The target is an HTH marR-type domain-containing protein from Thermoplasmata, possibly just one domain of it.

Target sequence: MPLIEKHREEQSLGKLISIIHWQSRMYVESELKPYNLGWGEFHVLRKLYEKRDMKQRDITDYLRITKATTSKVIHKLERDGYITRKKYRRDGRTYLVKPTRKAMKLKSRLERISREWNSILLKGFDESEKENIKHALSKMAENAKGE

Starting binder: MSELAEKLERLKKALAKRLREQGVDPEEVEEVVNELIFMVAEFLGPEQISELRELLSKGVPLEEIAKGSPDSTDEETRLAYKMVGKFLLLKGKR

Backbone model:
Amino acid sequence: MPLIEKHREEQSLGKLISIIHWQSRMYVESELKPYNLGWGEFHVLRKLYEKRDMKQRDITDYLRITKATTSKVIHKLERDGYITRKKYRRDGRTYLVKPTRKAMKLKSRLERISREWNSILLKGFDESEKENIKHALSKMAENAKGE
Amino acid sequence: MSELAEKLERLKKALAKRLREQGVDPEEVEEVVNELIFMVAEFLGPEQISELRELLSKGVPLEEIAKGSPDSTDEETRLAYKMVGKFLLLKGKR
């Protein structure tokens, strides 16, 4: 409660986002520690479950991280058997990333981690409030992309 | 270099040393430290940054850091110490 009481509109929003981000990261990484997977791997796999195939550079754009960090996440996932990579066309600069059967077997666990964390974050809100929160956060995320 | 920037750089070195001692991969150390520094700068002032660095340098158990600062009544400081301690514990127990 004290952190909420000290929030001004602009500073409070940024600090609230930081708190939620770091707590989300710790929750996810704690749940995935038995698999030796971290935050980056979680989000890459979740996106691959949606799209099946992604160019490696699109993953960089999606995660809003460096090319070097994307390479590290992708290399670890490939080494551990969660993805395969294939050079896209002969230019040699583009890789297609695909999930393996091992990664697909983990899908329900990652979805459950996401659902459970969302339930924790949304505790105490009714269904109308939950929908409003999701909509507002989506709009904020879209606004941030424009910067 | 400002006082805050200088203190953050010293904290960055202490965090990196602690993660290397826990066997964290060198490239992961750099990434983790950079992310933690952004969080720390959000919540802590120069004095608290120096205190956290001292605790890390003296080898205070991460479990104690993860309980939050025992000497602070400021909730933001306590939360920041908790997040640092817990995050380092997560990275060190592979």

All structures and effects on binding come from computer prediction, not measurement.

## Mutant 1

Q: The binder's leucine 36 goes to phenylalanine, methionine 83 to proline, lysine 93 to valine and arginine 94 to histidine. In helix 5, Met83 rests on target Trp22 and Met26; the others make little contact. What follows?

A: The set is predicted to be damaging, and no reliable complex emerges. Proline may disrupt helix 5, though its effect is not isolated.

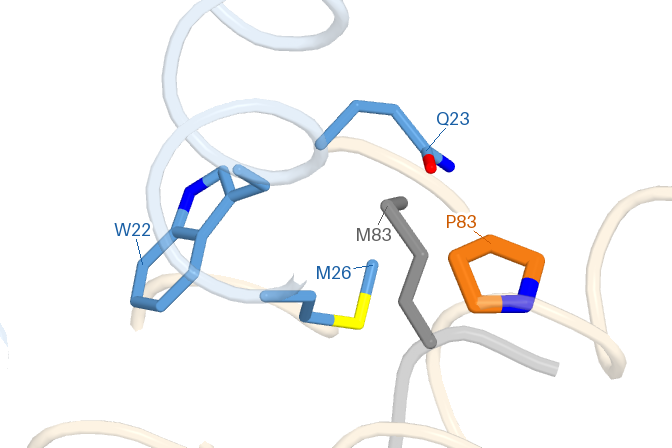
Methionine 83 to proline beside Trp22, Gln23 and Met26, with the old side chain gray, the new orange and target residues blue. Each close-up shows one of several predicted models, with close polar atoms joined by dashes; some don't hold up in repeat predictions, and the text doesn't count them.

## Mutant 2

Q: What if the starting binder's valine 32 goes to aspartate, leucine 79 to methionine and methionine 83 to tryptophan? Val32, in helix 2, has no stable partner, Leu79 touches target Ile19, and Met83 touches target Trp22 and Met26.

A: This is a better predicted binder and becomes the running best. Asp32 forms a salt bridge with target Arg25, despite lying near target Glu29. Met79 keeps the old contact, while Trp83 covers the target's Ile19 and Trp22 and hydrogen-bonds to its Gln23. Either new polar link may help.

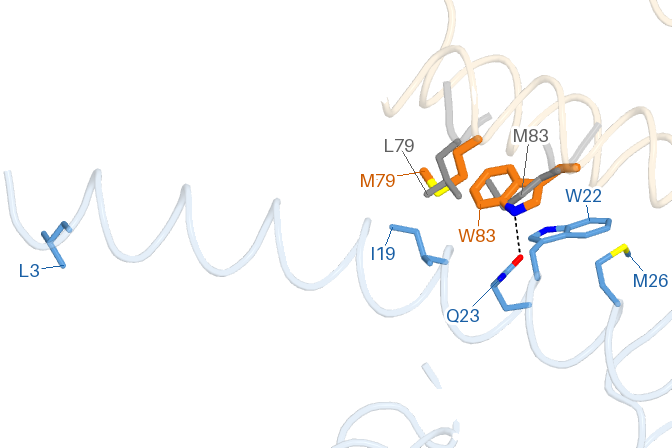
Methionine 83 to tryptophan and leucine 79 to methionine near target Ile19, Trp22, Gln23 and Met26.

## Mutant 3

Q: Binder Glu42, in helix 2, lies against target Lys15 and hydrogen-bonds to target Ser18; Trp83 meets target Ile19, Trp22 and Gln23. How do glutamate 42 to leucine and tryptophan 83 to leucine fare?

A: They are predicted to weaken binding greatly, leaving the binder's placement uncertain. Leucine side chains cannot hydrogen-bond, which may matter especially opposite target Gln23.

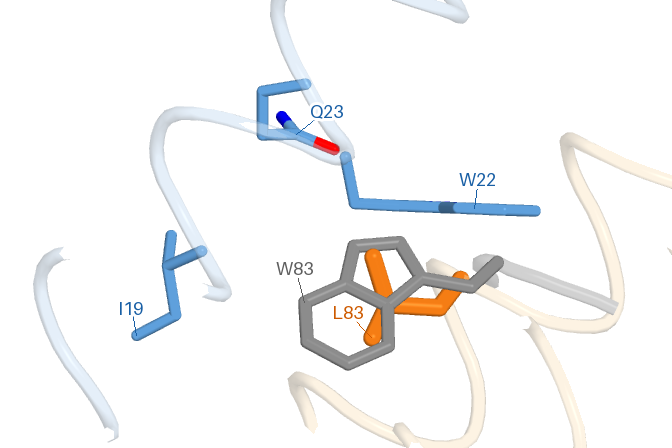
Tryptophan 83 to leucine near target Ile19, Trp22 and Gln23.

## Mutant 4

Q: Consider the binder's phenylalanine 43 to valine, glutamate 76 to arginine and glycine 92 to methionine. Phe43 contacts target Lys15 and Ile19, Glu76 pairs with that lysine, and Gly92's backbone hydrogen-bonds to target Lys33. What happens?

A: A poorer predicted binder results. Val43 loses its contacts, Arg76 brings positive charge near target Lys15, and Met92 only grazes target Lys33. Lost packing and repulsion probably both contribute.

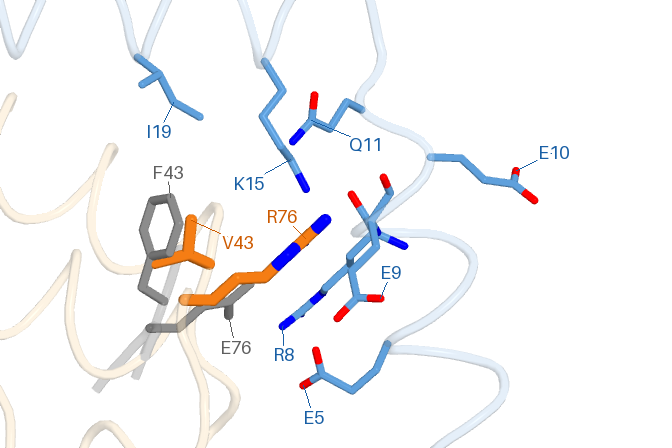
Glutamate 76 to arginine and phenylalanine 43 to valine near target Lys15 and Ile19.

## Mutant 5

Q: Binder Asp32 and Glu35 both form salt bridges with target Arg25, and Glu35 also touches target Trp22. What comes of aspartate 32 to serine with glutamate 35 to threonine?

A: Binding is predicted to weaken. Ser32 has no lasting contact, while Thr35 touches both target residues and hydrogen-bonds to the arginine. Removing both acids from beside that positive charge is the likely cost.

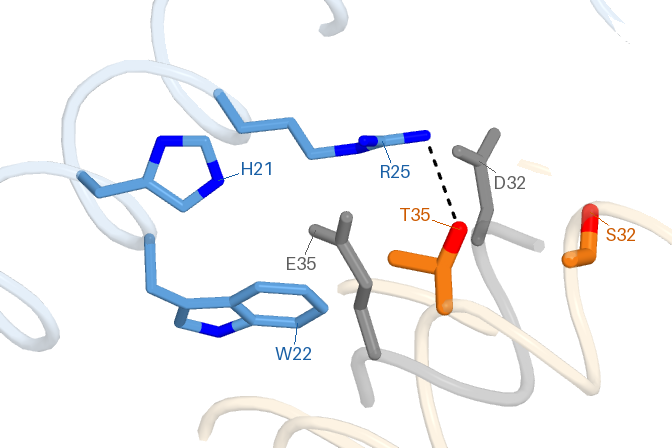
Glutamate 35 to threonine and aspartate 32 to serine near target His21, Trp22 and Arg25.

## Mutant 6

Q: The binder takes glutamate 35 to glutamine, methionine 79 to alanine and leucine 90 to alanine. Glu35 meets target Trp22 and Arg25, and Met79 target Ile19. Leu90, in helix 5, lies across target Met26, Glu29 and Ser30, its backbone bonded to target Lys33. What is expected?

A: The combination is predicted to be severely damaging, with no dependable binding mode. The alanines probably remove useful nonpolar packing, and glutamine cannot form a salt bridge.

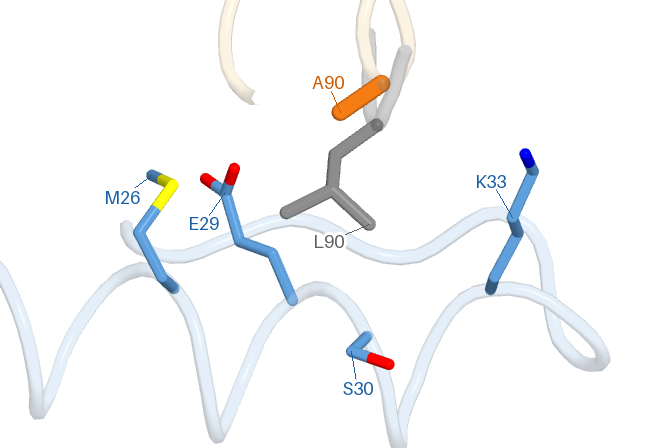
Leucine 90 to alanine near target Met26, Glu29, Ser30 and Lys33.

## Mutant 7

Q: What about the binder's tryptophan 83 to threonine, leucine 90 to glutamate and glycine 92 to lysine? Trp83 meets target Ile19, Trp22 and Gln23, Leu90 covers the target's Met26 patch, and Gly92 bonds to target Lys33.

A: This is a far poorer predicted binder, without a trustworthy pose. Thr83 may be too short to reach target Gln23, while Glu90 and Lys92 could be repelled by target Glu29 and Lys33, respectively.

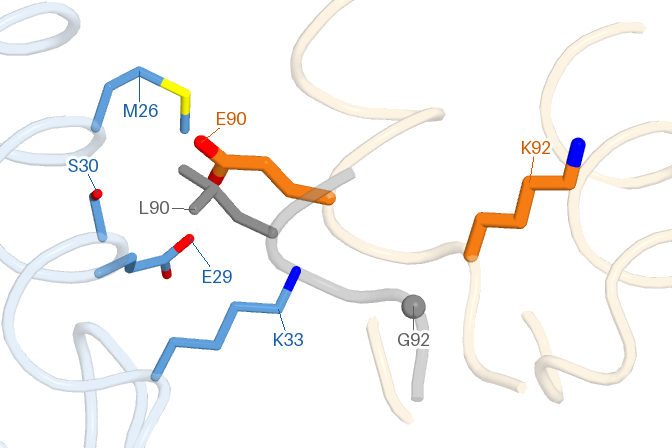
Leucine 90 to glutamate and glycine 92 to lysine near target Met26, Glu29 and Lys33.

## Mutant 8

Q: Binder Glu28 brushes target Lys72, Phe87 rests on target Trp22, and Lys91 pairs with target Glu29. How do glutamate 28 to alanine, phenylalanine 87 to tyrosine and lysine 91 to proline compare?

A: They are predicted to weaken binding. The binder shifts, and Ala28, Tyr87 and Pro91 merely skim the target's Lys72, Arg25 and Asn36, respectively. Losing aromatic packing and a salt bridge plausibly explains it.

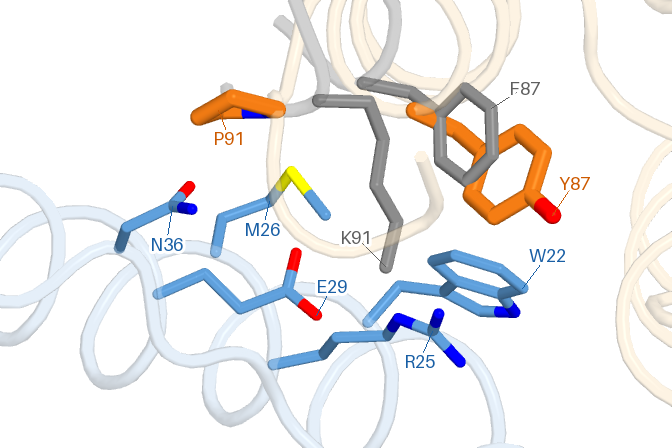
Phenylalanine 87 to tyrosine and lysine 91 to proline near target Trp22, Arg25, Glu29 and Asn36.

## Mutant 9

Q: The binder's glutamate 42 goes to aspartate, phenylalanine 87 to arginine and leucine 90 to lysine. Glu42 touches target Lys15 and Ser18, Phe87 target Trp22, and Leu90 the target's Met26 patch. What results?

A: Predicted binding weakens sharply, and no convincing complex forms. Charges at 87 and 90 probably suit this largely nonpolar surface poorly.

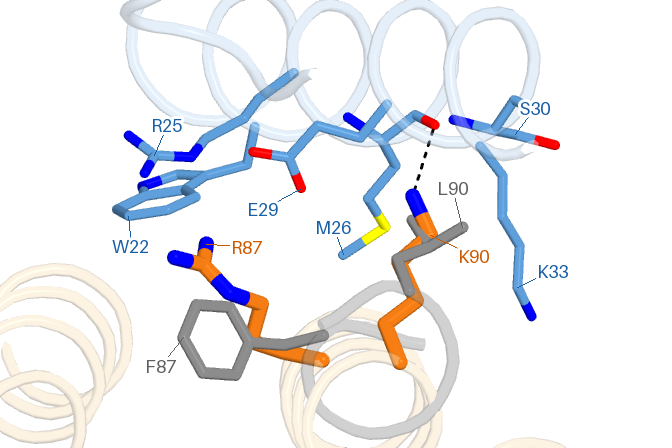
Leucine 90 to lysine and phenylalanine 87 to arginine near target Trp22, Arg25 and Met26.

## Mutant 10

Q: Binder Glu31, in helix 2, hydrogen-bonds to target Thr66 and Thr69, and Gly92 to target Lys33. What do glutamate 31 to lysine and glycine 92 to alanine do?

A: The pair is predicted to be damaging. Lys31 only brushes target Ile65 and Thr69, and Ala92 makes no regular contact. Unlike glutamate, lysine cannot accept hydrogen bonds from threonines, a possible cause.

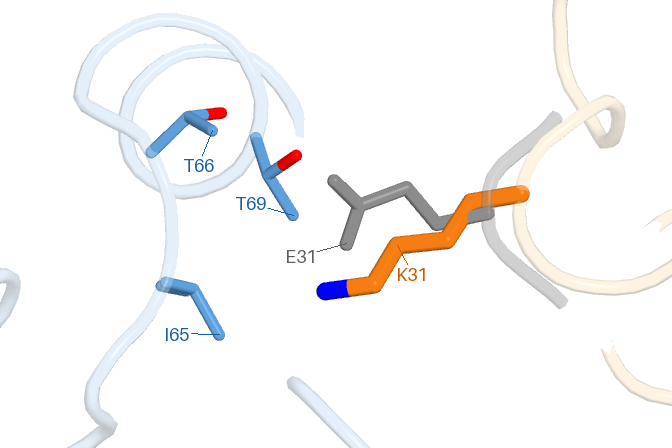
Glutamate 31 to lysine near target Ile65, Thr66 and Thr69.

## Mutant 11

Q: The binder takes glutamate 35 to valine, glutamate 42 to methionine, tryptophan 83 to glutamate and glycine 92 to alanine. On the target, Glu35 touches Trp22 and Arg25; Glu42, Lys15 and Ser18; Trp83, Ile19, Trp22 and Gln23; and Gly92, Lys33. How does it fare?

A: The set is predicted to be advantageous, and this mutant becomes the running best. Val35 nestles against target His21, Trp22 and Arg25, and Met42 against target Gly14 and Lys15. Glu83 hydrogen-bonds to target Trp22 and Gln23, Ala92 lacks a partner, and binder Glu30 gains a salt bridge to target Lys72. Closer packing and the new polar links may share the credit.

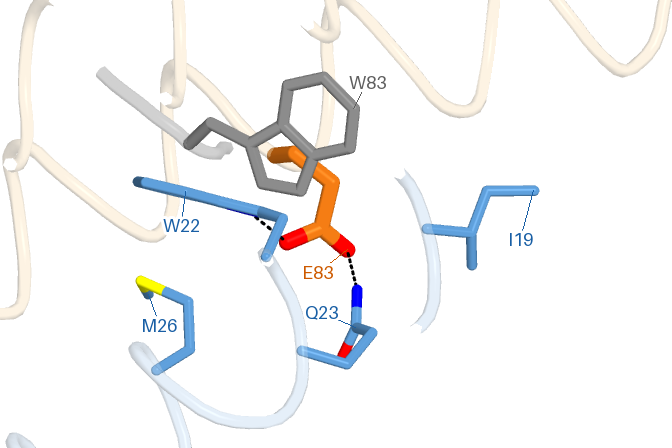
Tryptophan 83 to glutamate near target Ile19, Trp22, Gln23 and Met26.

## Mutant 12

Q: Binder Glu31 now leans on target Arg25, while Leu90 still covers target Met26, Glu29 and Ser30. What follows glutamate 31 to tyrosine with leucine 90 to glutamate?

A: A much poorer predicted binder emerges, with no reliable placement. Glu90 again appears in a steep decline, suggesting this position needs nonpolar bulk, though Tyr31 may contribute.

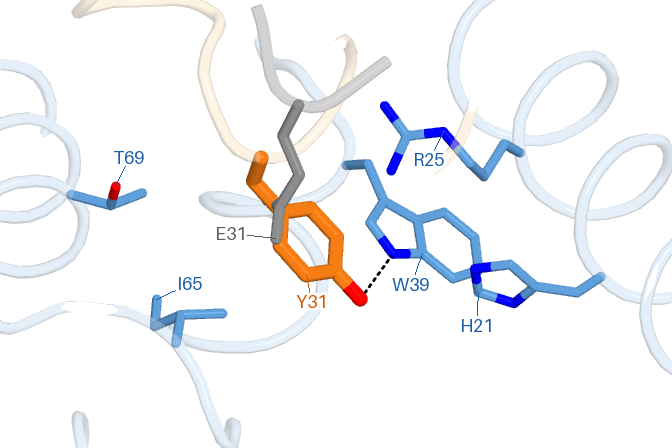
Glutamate 31 to tyrosine near target His21, Arg25 and Thr69.

## Mutant 13

Q: Binder Phe38, in helix 2, touches target Ser18; Ser57, in helix 3, has no stable target contact. What of phenylalanine 38 to lysine and serine 57 to lysine?

A: They are predicted to strengthen binding and join the running best. Neither lysine holds on to the target, although binder Glu31 regains its hydrogen bond to target Thr69. The contacts offer no clear explanation.

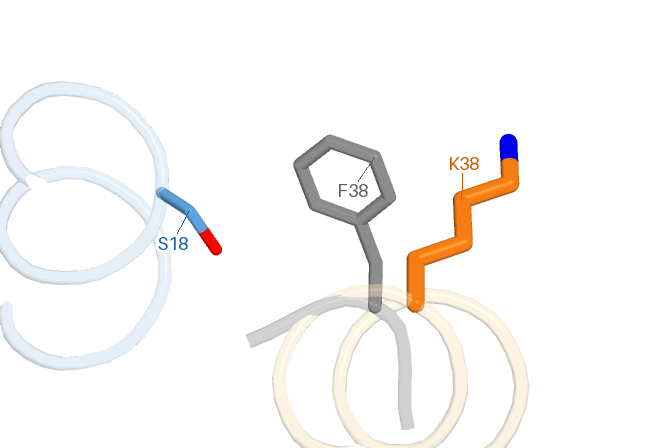
Phenylalanine 38 to lysine near target Ser18.

## Mutant 14

Q: Binder Leu36, Met39 and Glu83 all touch target Trp22, and Glu83 hydrogen-bonds to it and to target Gln23. What happens with leucine 36 to phenylalanine, methionine 39 to phenylalanine and glutamate 83 to methionine?

A: The trio is predicted to be highly damaging. All three still touch target Trp22, with Phe36 and Met83 also reaching target Met26, and Phe39 target Ser18 and Ile19. However, position 83's hydrogen bonds and Glu30's salt bridge disappear, and broader nonpolar contact apparently cannot compensate.

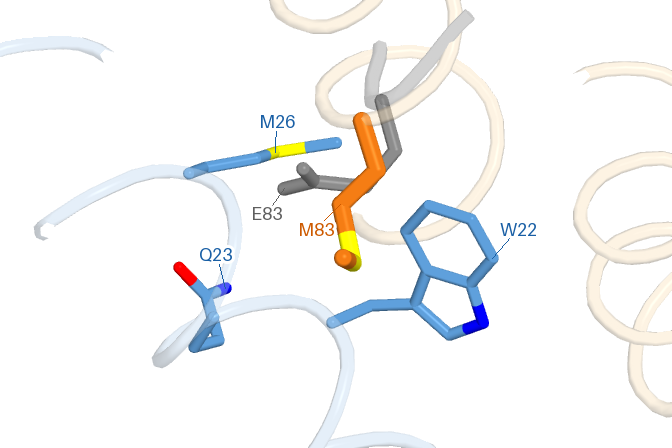
Glutamate 83 to methionine near target Trp22, Gln23 and Met26.

## Mutant 15

Q: Binder Asp32 pairs with target Arg25, and Glu76 with target Lys15. How do aspartate 32 to lysine and glutamate 76 to histidine fare?

A: Binding is predicted to weaken greatly, and the pose becomes uncertain. Both basic partners lose an acid, and Lys32 probably repels target Arg25.

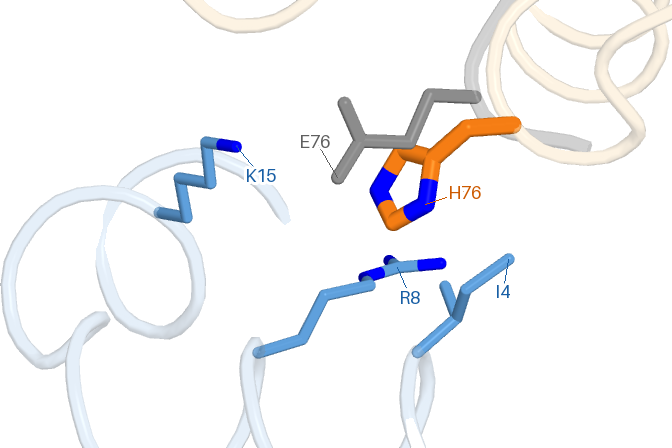
Glutamate 76 to histidine, laid onto the earlier design's pose, near target Ile4, Arg8 and Lys15.

## Mutant 16

Q: The binder's glutamate 30 goes to glutamine, lysine 86 to phenylalanine and phenylalanine 87 to histidine. Glu30 pairs with target Lys72, Lys86 grazes target Met26, and Phe87 rests on target Trp22 and Met26. What is expected?

A: This is a far poorer predicted binder, lacking a credible complex. Gln30 cannot keep the salt bridge, and the more polar His87 may pack less well.

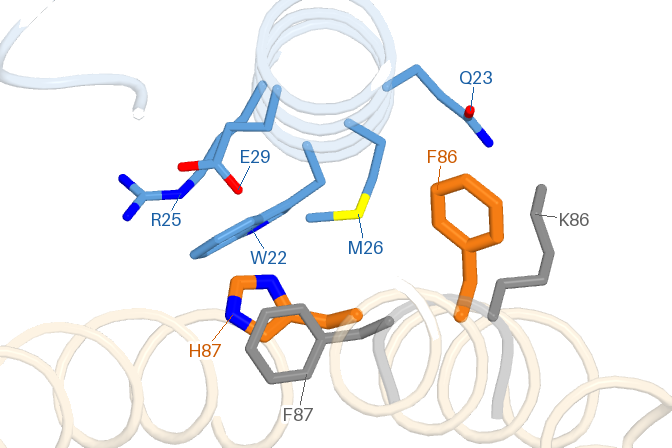
Phenylalanine 87 to histidine and lysine 86 to phenylalanine near target Trp22 and Met26.

## What the target wants

Mutant 13, which also carries the replacements of mutants 2 and 11, is the overall best: a far better predicted binder than the start, with a confidently modelled interface.

Final binder: MSELAEKLERLKKALAKRLREQGVDPEEVEEDVNVLIKMVAMFLGPEQISELRELLKKGVPLEEIAKGSPDSTDEETRMAYKEVGKFLLLKAKR

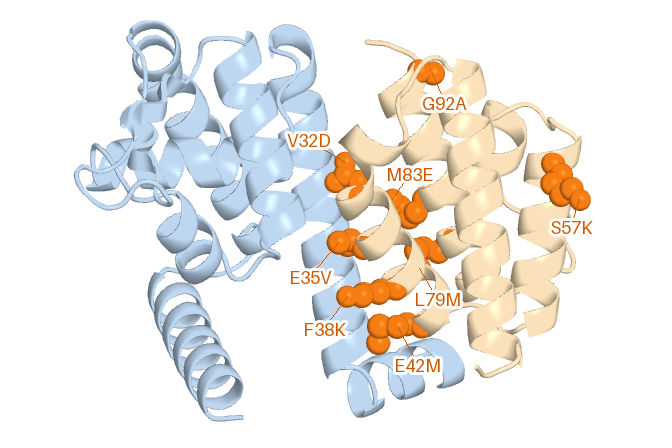
The final complex, target pale blue and binder pale orange, with side chains changed from the start as orange spheres.

Replacements always came in groups, so individual preferences are inferences. The predictions favor nonpolar side chains on binder helices 2 and 5: Val35, Leu36, Met39 and Phe87 around target Trp22, Met42 and Phe43 by target Lys15, and Leu90 over target Met26. Binder position 83 seems to need a hydrogen-bonding side chain that reaches target Gln23, as glutamate and tryptophan do.

Around this core, they favor binder acids at 30, 31, 32 and 76, facing target Lys72, Thr69, Arg25 and Lys15, respectively, and binder Lys91 opposite target Glu29. They disfavor reversing those acids' charges, placing proline in helix 5, shrinking Phe43 or Leu90, making 87 or 90 polar, and crowding target Trp22 with nonpolar bulk at the expense of hydrogen bonds.